# Tuning a nanobody against a snail methyltransferase domain

The target is a methyltransferase type 11 domain-containing protein from Biomphalaria glabrata.

Target sequence, possibly a single domain of the protein: MAKHYAEYRPGYPPDIFDTIMSYHNEVKSNSHDLAVDVCCGAGQSTLPLIKLFSQVVGVDVSEDQIQNLPKDVPNLTSFVGLAEDLSMIESGTVDLVTIATGLHWVNVEKCLQEVKRVLKPGGTFAAYTWTMDQFDDPKVVSIFKEYYSSRILIALEKY

Starting nanobody, numbered sequentially along the chain: EVQLAESGGGLVEPGGSLRLSCAASGRDFSVLTMGWGRQAPGKQRELVATINREGKPYYVDSVKGRFTISRDNAKNTVYLQMNSLKPEDTAVYYCNAFVRDSEGRYTFSWGQGTQVTVSS

Modelled complex:
Amino acid sequence: MAKHYAEYRPGYPPDIFDTIMSYHNEVKSNSHDLAVDVCCGAGQSTLPLIKLFSQVVGVDVSEDQIQNLPKDVPNLTSFVGLAEDLSMIESGTVDLVTIATGLHWVNVEKCLQEVKRVLKPGGTFAAYTWTMDQFDDPKVVSIFKEYYSSRILIALEKY
Amino acid sequence: EVQLAESGGGLVEPGGSLRLSCAASGRDFSVLTMGWGRQAPGKQRELVATINREGKPYYVDSVKGRFTISRDNAKNTVYLQMNSLKPEDTAVYYCNAFVRDSEGRYTFSWGQGTQVTVSS
């Protein structure tokens, strides 16, 4: 059932980020200063944030993926690192954390502890995926049980 | 820690120009990514422009061609030249720095802001 709905409603990157930013902006005091994209890969979910936030940090365990990010983007900083270890980011400083497809590669509990640590009070966490194989991990399923979209699942939480 | 002090705001007629300055202290300016954001009444603070340590700028679409960000590393100062100003540019303009602290962590610092008002 969910797989058929996902195939009929193709994701469009601006639409997904419009949804994320609408949720983020429900809190009038939320800022557009710093976003962190966890498991950023080659930047499909990272680059749209560059137009929206004063600074964007991308983190991925793959050096090859980080090397394939666009170079010479002045408000993008990138790291090769674990989703479970955002120690390069000061606590309580992040407005938005995103994770697009990659939750099954991580220890979800440790990742969420780091997300909670870096987010400002009232900051936004958005997690989404393009593939159904991520629904097989019970930790991923528990994140998404309150939210979904056609081919992309979104869990939007404020911390 | 980085300390940021903005100046150059004021009242200007539509089509006019202003130059904002931001003096930075407390860290080696030459390795900082600097930028400008703005907050209009009743709105959230938004990105205007960024300049990295090599001097490469980024602008949001609404200011491209009208605003120029630049840096003078000898004076530890970043500038925002604002030309062809419009009433929708009215906001408090904030200088910012993305900086690595002494413990190796990245943090984001803002100045106190300077008011720009575009009005006839």
């Amino acid at each position: 059932m969910a797989k058929h709905y996902a195939e009929y409603r193709p994701g469009y990157p601006p639409d997904i980020f419009d949804t994320i930013m609408s949720y983020h902006n429900e809190v009038k005091s939320n800022s557009h200063d710093l976003a962190v994209d966890v498991c950023c890969g080659a930047g499909q979910s990272t680059l749209p944030l560059i137009k929206l936030f004063s600074q964007v940090v991308g983190v991925d365990v793959s050096e090859d993926q980080i090397q394939n990010l666009p170079k010479d983007v002045p408000n993008l900083t990138s790291f090769v690192g674990l989703a479970e270890d955002l120690s390069m980011i000061e606590s309580g400083t992040v407005d938005l954390v995103t994770i697009a497809t990659g939750l099954h590669w991580v220890n979800v509990e440790k990742c969420l502890q780091e997300v909670k640590r870096v987010l400002k009070p009232g900051g936004t966490f958005a997690a989404y995926t393009w593939t159904m194989d991520q629904f097989d991990d019970p930790k991923v399923v528990s994140i998404f049980k309150e939210y979904y979209s056609s081919r992309i699942l979104i869990a939007l939480e404020k911390y | 820690e980085v300390q940021l002090a903005e100046s150059g705001g004021g009242l200007v007629e539509p089509g006019g120009s202003l130059r904002l300055s931001c003096a930075a202290s407390g860290r080696d300016f030459s390795v900082l990514t600097m930028g400008w954001g703005r907050q209009a009444p009743g709105k959230q603070r938004e990105l205007v422009a960024t300049i990295n340590r090599e001097g490469k700028p980024y602008y949001v679409d609404s200011v491209k061609g009208r605003f120029t960000i630049s840096r003078d590393n000898a004076k530890n100062t970043v500038y925002l030249q604002m030309n062809s100003l419009k009433p929708e540019d009215t906001a408090v303009y904030y200088c910012n720095a993305f900086v690595r602290d002494s413990e190796g962590r990245y943090t984001f610092s803002w100045g106190q802001g300077t008011q720009v008002t575009v009005s006839s």

All structures and binding effects described here are computed predictions, and none has been measured.

1. Q: What happens with Asn52Tyr in the nanobody's CDR2 loop? A: Computed binding goes down sharply. Asn52 rests against the target's Pro74, in a loop, while the tyrosine version has no reliably modelled binding position. A large aromatic ring may not fit the space that the short amide occupies. The starting sequence remains the baseline.

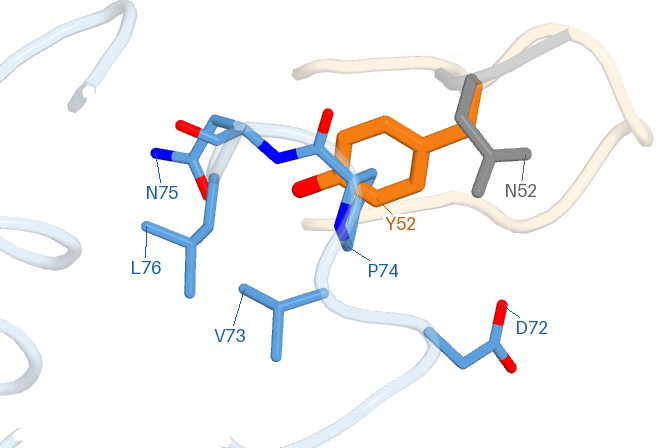
Asn52Tyr overlaid on the baseline's pose near target Asp72, Pro74 and Asn75, with the old side chain gray, the new one orange and target residues blue. In every panel, a dashed line is a polar contact in that particular model; the text counts only contacts that most of the models share.

2. Q: How does a design combining Thr50Ile in CDR2 with Asn96Asp and Phe98Ala in CDR3 fare? A: It comes out far behind in the prediction and is dropped. In the baseline, Thr50 meets target Pro74 and Asn75, Asn96 grazes target Ser54, and Phe98 covers the target's strand residues Leu34, Gln55, Val57 and Thr77. The variant gives no dependable complex. Losing the ring is a plausible cause, but the swaps cannot be judged separately.

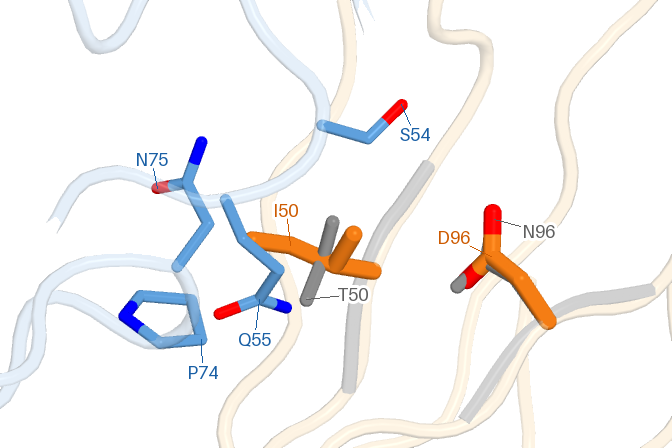
Thr50Ile and Asn96Asp overlaid on the baseline's pose, with target Ser54, Gln55, Pro74 and Asn75.

3. Q: What does Arg105Lys in CDR3 do? A: The calculation strongly favors it, making this the new baseline. Arginine lay against target Met88, whereas lysine only brushes Met88 and Glu90. The benefit may therefore arise nearby: binder Tyr106 gains contact with the target's hydrophobic Val57, Met88 and Ile89, and binder Asp101 no longer sits close to the similarly charged target Glu90. Meanwhile, binder Phe98 loses touch with target Leu34 and Val57.

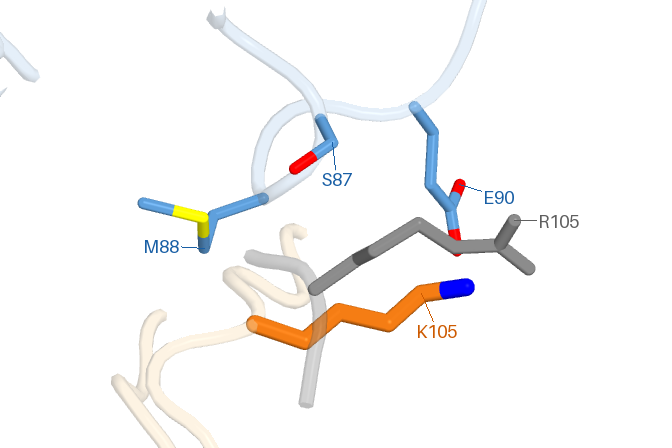
Arg105Lys beside target Ser87, Met88 and Glu90.

4. Q: What comes of making Tyr58Asp in CDR2 together with Phe98His and Glu103Asn in CDR3? A: Computed binding falls steeply, so the baseline stands. Tyr58 had leaned on target Ile50 and Pro74, Phe98 on target Gln55, and Glu103 only faintly on target Met88. The variant cannot be placed with confidence. More polar side chains at 58 and 98 may suit these surfaces poorly, though no single swap can be blamed.

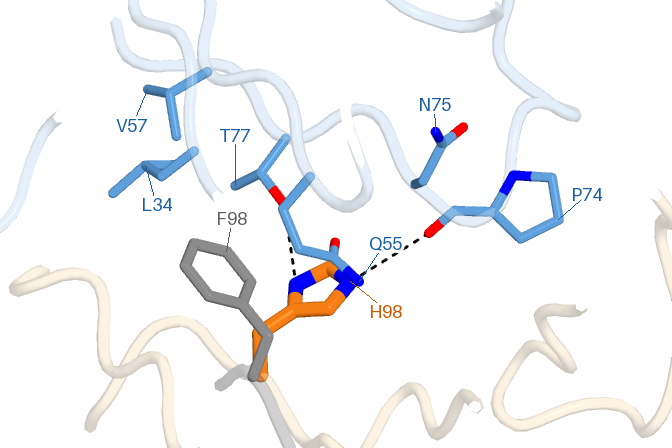
Phe98His with target residues including Leu34, Gln55, Val57 and Thr77.

5. Q: How does the prediction respond to Phe108Glu in CDR3? A: This design comes out far behind and is set aside. Phe108 lies across target Asp33, Leu34, Ser54 and Gln55, and no trustworthy arrangement emerges with glutamate. The swap probably costs twice, removing a broad nonpolar surface and bringing a negative charge toward the target's Asp33.

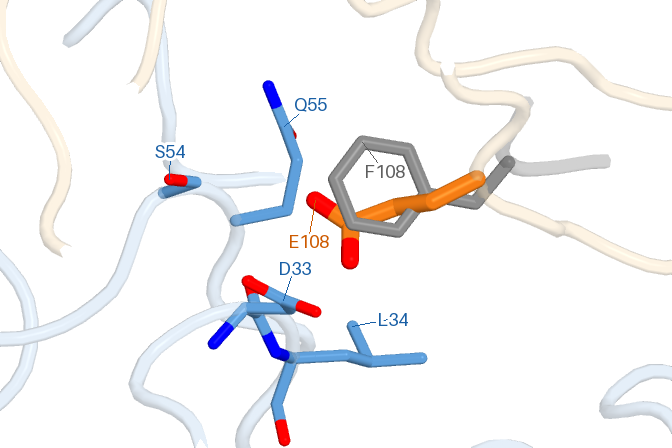
Phe108Glu overlaid on the baseline's pose, with target Asp33, Leu34, Ser54 and Gln55.

6. Q: What is the effect of Phe98Leu alone in CDR3? A: It is heavily disfavored by the calculation, and phenylalanine stays. Leucine keeps the contact with target Gln55 and adds Thr77, but its surroundings shift. Binder Tyr106 leaves target Val57 and Thr77, binder Thr50 leaves target Pro74, and binder Lys105 approaches another positive charge, target Arg117. New hydrogen bonds to target Gln55 and Glu90 apparently do not compensate. A flat ring at 98 may help seat the whole loop.

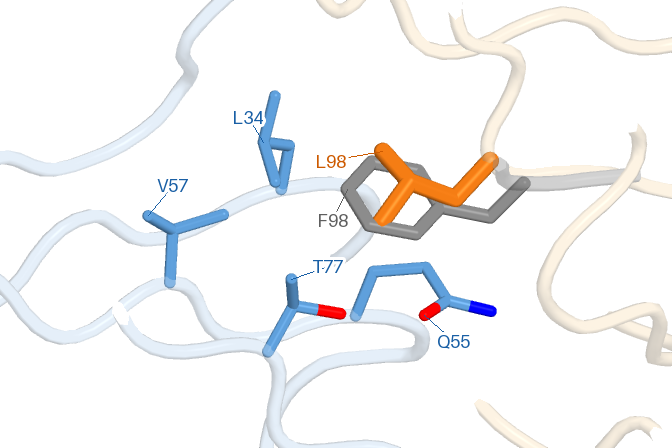
Phe98Leu against target Leu34, Gln55, Val57 and Thr77.

7. Q: And Phe98Tyr at the same binder position? A: Computed binding drops a long way, leaving the baseline unchanged. Phenylalanine touches target Gln55, while the tyrosine design is too uncertain to assign contacts. Since the only addition is a hydroxyl, a reasonable guess is that the ring's tip lacks room or a hydrogen-bond partner on these target strands. Being aromatic is evidently not enough.

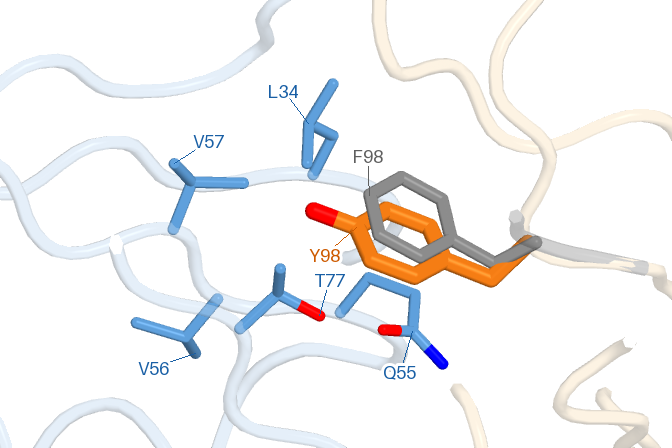
Phe98Tyr overlaid on the baseline's pose, with target Leu34, Gln55, Val56, Val57 and Thr77.

8. Q: Where does Asn96Ser in CDR3 leave the design? A: It comes out behind in the prediction and is not kept. Asparagine only skims target Ser54, and serine makes no lasting contact, so the local change explains little. The cost may be indirect: binder Gln44 and Arg45 lose hydrogen bonds to target Asn25 and His32, and binder Asp101 is again near target Glu90. Binder Phe98 regains target Leu34 and Val57 without rescuing the design.

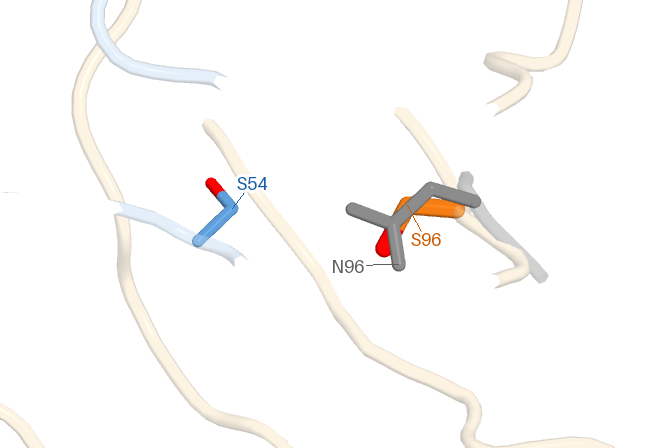
Asn96Ser next to target Ser54.

9. Q: What follows from Pro57Asp in CDR2? A: Computed binding goes up, and Asp57 joins the baseline. Both residues make only glancing contact with target Pro74, so the contacts do not explain the gain. Replacing proline frees the backbone and aspartate adds a negative charge, but whether either matters here is unclear.

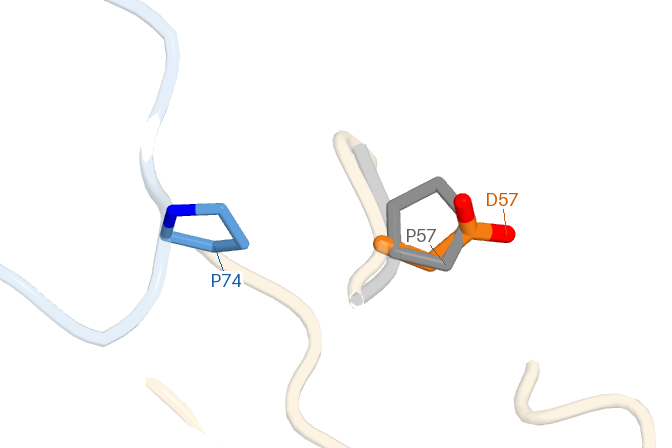
Pro57Asp near target Pro74.

10. Q: How do Asn52Ser in CDR2 and Phe98Trp and Thr107Arg in CDR3 perform together? A: The design comes out ahead in the prediction, and all three swaps enter the baseline. Serine keeps asparagine's contact with target Pro74. Where Phe98 touched target Gln55 and Thr77, tryptophan spans Leu34, Gln55 and Val57 and hydrogen-bonds to Thr77, as suits a wide ring system with an NH group. Thr107 had no stable partner, while arginine forms a salt bridge with target Glu90. Binder Lys105 also gains a hydrogen bond to the backbone of target Ser87. Any of these could contribute, so the credit belongs to the combination.

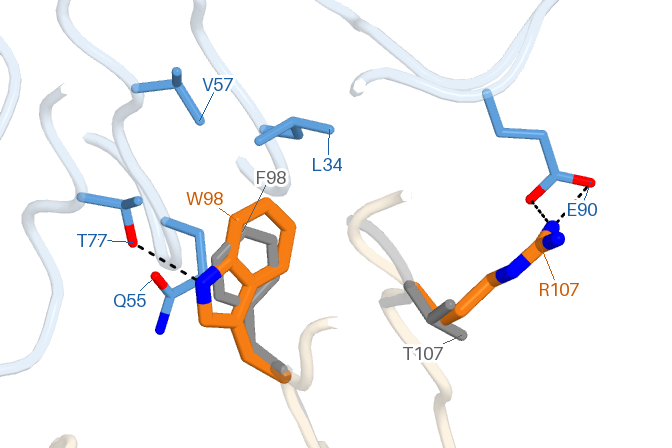
Phe98Trp and Thr107Arg with target Leu34, Gln55, Val57, Thr77 and Glu90.

11. Q: What does the calculation make of Tyr58Phe in CDR2? A: Computed binding is about level, and the baseline keeps tyrosine. Phenylalanine still sits against target Ile50 and Pro74 and also reaches Lys51, beside Ile50 in a helix. This suggests that the tyrosine hydroxyl contributes little.

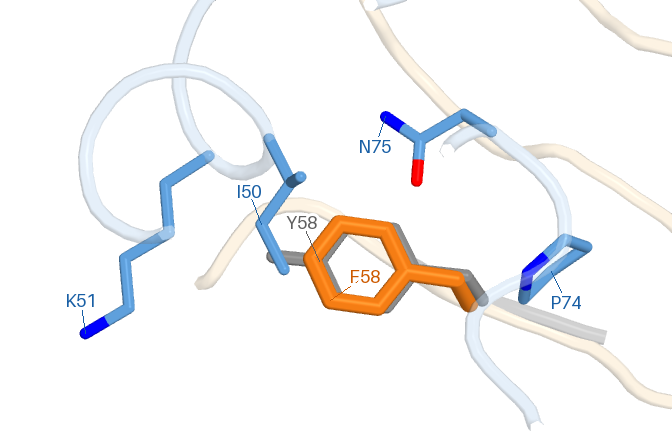
Tyr58Phe among target Ile50, Lys51, Pro74 and Asn75.

12. Q: What happens when CDR3 takes Phe108Ser? A: The swap is disfavored by the calculation and discarded. The ring covered target Asp33, Leu34, Ser54 and Gln55, whereas serine scarcely reaches Gln55. Binder Gln44 picks up hydrogen bonds to target Asn25 and Asn30, apparently too little to offset this. Together with the glutamate result, this points to a need for a large nonpolar side chain at 108.

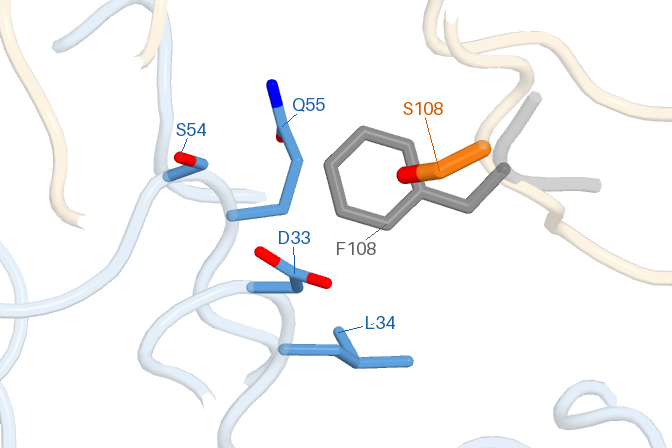
Phe108Ser with target Asp33, Leu34, Ser54 and Gln55.

13. Q: How does Tyr58Val in CDR2 compare with the baseline? A: The two roughly tie in the prediction, so tyrosine remains. Valine gives up target Ile50, holds on to Pro74 and adds Asn75. A ring seems optional here, perhaps because a smaller hydrophobic group can still lean on the target's proline.

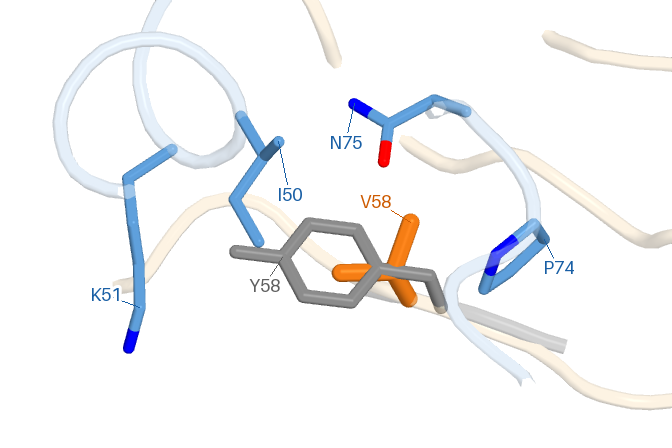
Tyr58Val among target Ile50, Lys51, Pro74 and Asn75.

14. Q: What about Lys105Arg, which restores the starting residue in CDR3? A: Computed binding hardly moves, and lysine is retained. Its hydrogen bond to the backbone of target Ser87 gives way to arginine's contact with target Met88. The large predicted advantage of lysine in design 3 thus seems to depend on the surrounding sequence, which now includes Trp98 and Arg107 in the same loop.

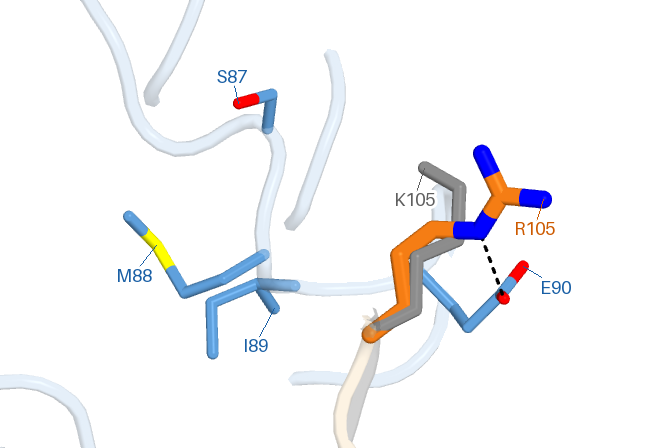
Lys105Arg beside target Ser87, Met88, Ile89 and Glu90.

15. Q: What results from Thr50Lys and Tyr58Trp in CDR2 plus Trp98Leu in CDR3? A: The calculation strongly disfavors the set, and the baseline holds. Thr50 and Tyr58 had both met target Pro74, and Trp98 had covered the target's strands, but the variant finds no convincing fit. Larger residues may crowd the Pro74 loop, and leucine at 98 already fared poorly alone, although this design cannot separate those effects.

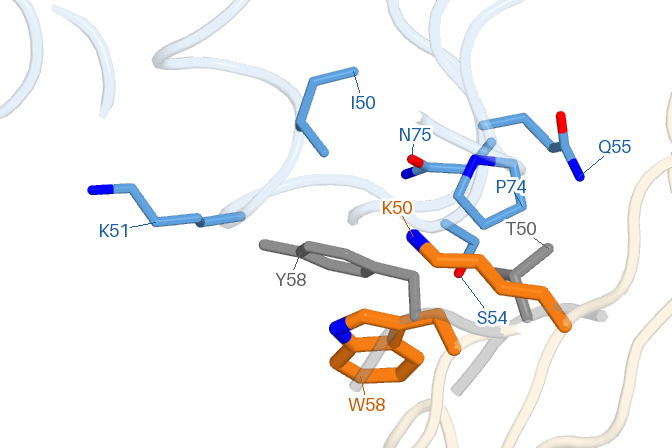
Thr50Lys and Tyr58Trp with target Ile50, Lys51, Ser54, Gln55, Pro74 and Asn75.

16. Q: What does Asp57Pro, a return to the starting residue in CDR2, do? A: It comes out about even in the prediction, and aspartate stays. Either residue just grazes target Pro74, and with proline, binder Lys56 regains contact with that same residue. The earlier benefit of aspartate is not evident in this background, for reasons the contacts leave open.

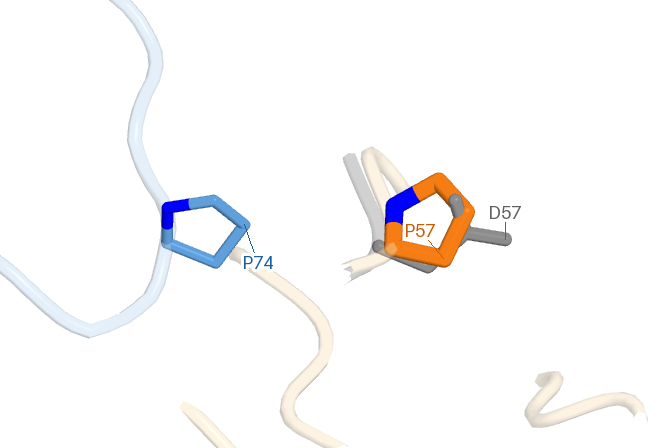
Asp57Pro near target Pro74.

The best design overall is design 10, which carries Asn52Ser, Pro57Asp, Phe98Trp, Arg105Lys and Thr107Arg. It comes out far ahead of the starting nanobody in the prediction, with a confidently modelled interface.

Final sequence: EVQLAESGGGLVEPGGSLRLSCAASGRDFSVLTMGWGRQAPGKQRELVATISREGKDYYVDSVKGRFTISRDNAKNTVYLQMNSLKPEDTAVYYCNAWVRDSEGKYRFSWGQGTQVTVSS

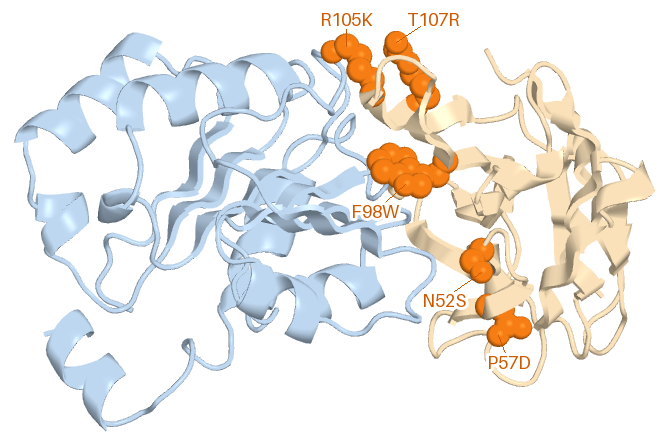
The whole final complex, with the target pale blue, the binder pale orange and side chains that differ from the start as orange spheres.

For this target, the predictions favor large CDR3 rings laid over the strand surface. Binder Trp98 covers target Leu34, Gln55 and Val57 and hydrogen-bonds to Thr77, while binder Phe108 covers the adjoining patch around target Asp33 and Ser54. Binder Tyr106 contacts target Thr77 and Met88, and a positive Arg107 pairs with target Glu90, though Trp98 and Arg107 are favored only as part of a combination. The binder's framework residues Gln44, Arg45, Leu47 and Trp110, never swapped, complete the modelled interface, including a salt bridge from Arg45 to target Asp33.

Around the target's Pro74, the favored designs have compact residues at binder positions 50 and 52, with tyrosine, phenylalanine or valine at 58. In the final background, lysine and arginine are about equal at 105, as are aspartate and proline at 57. The calculations argue against tyrosine at 52, serine at 96, leucine or tyrosine at 98, and a small polar or acidic residue at 108.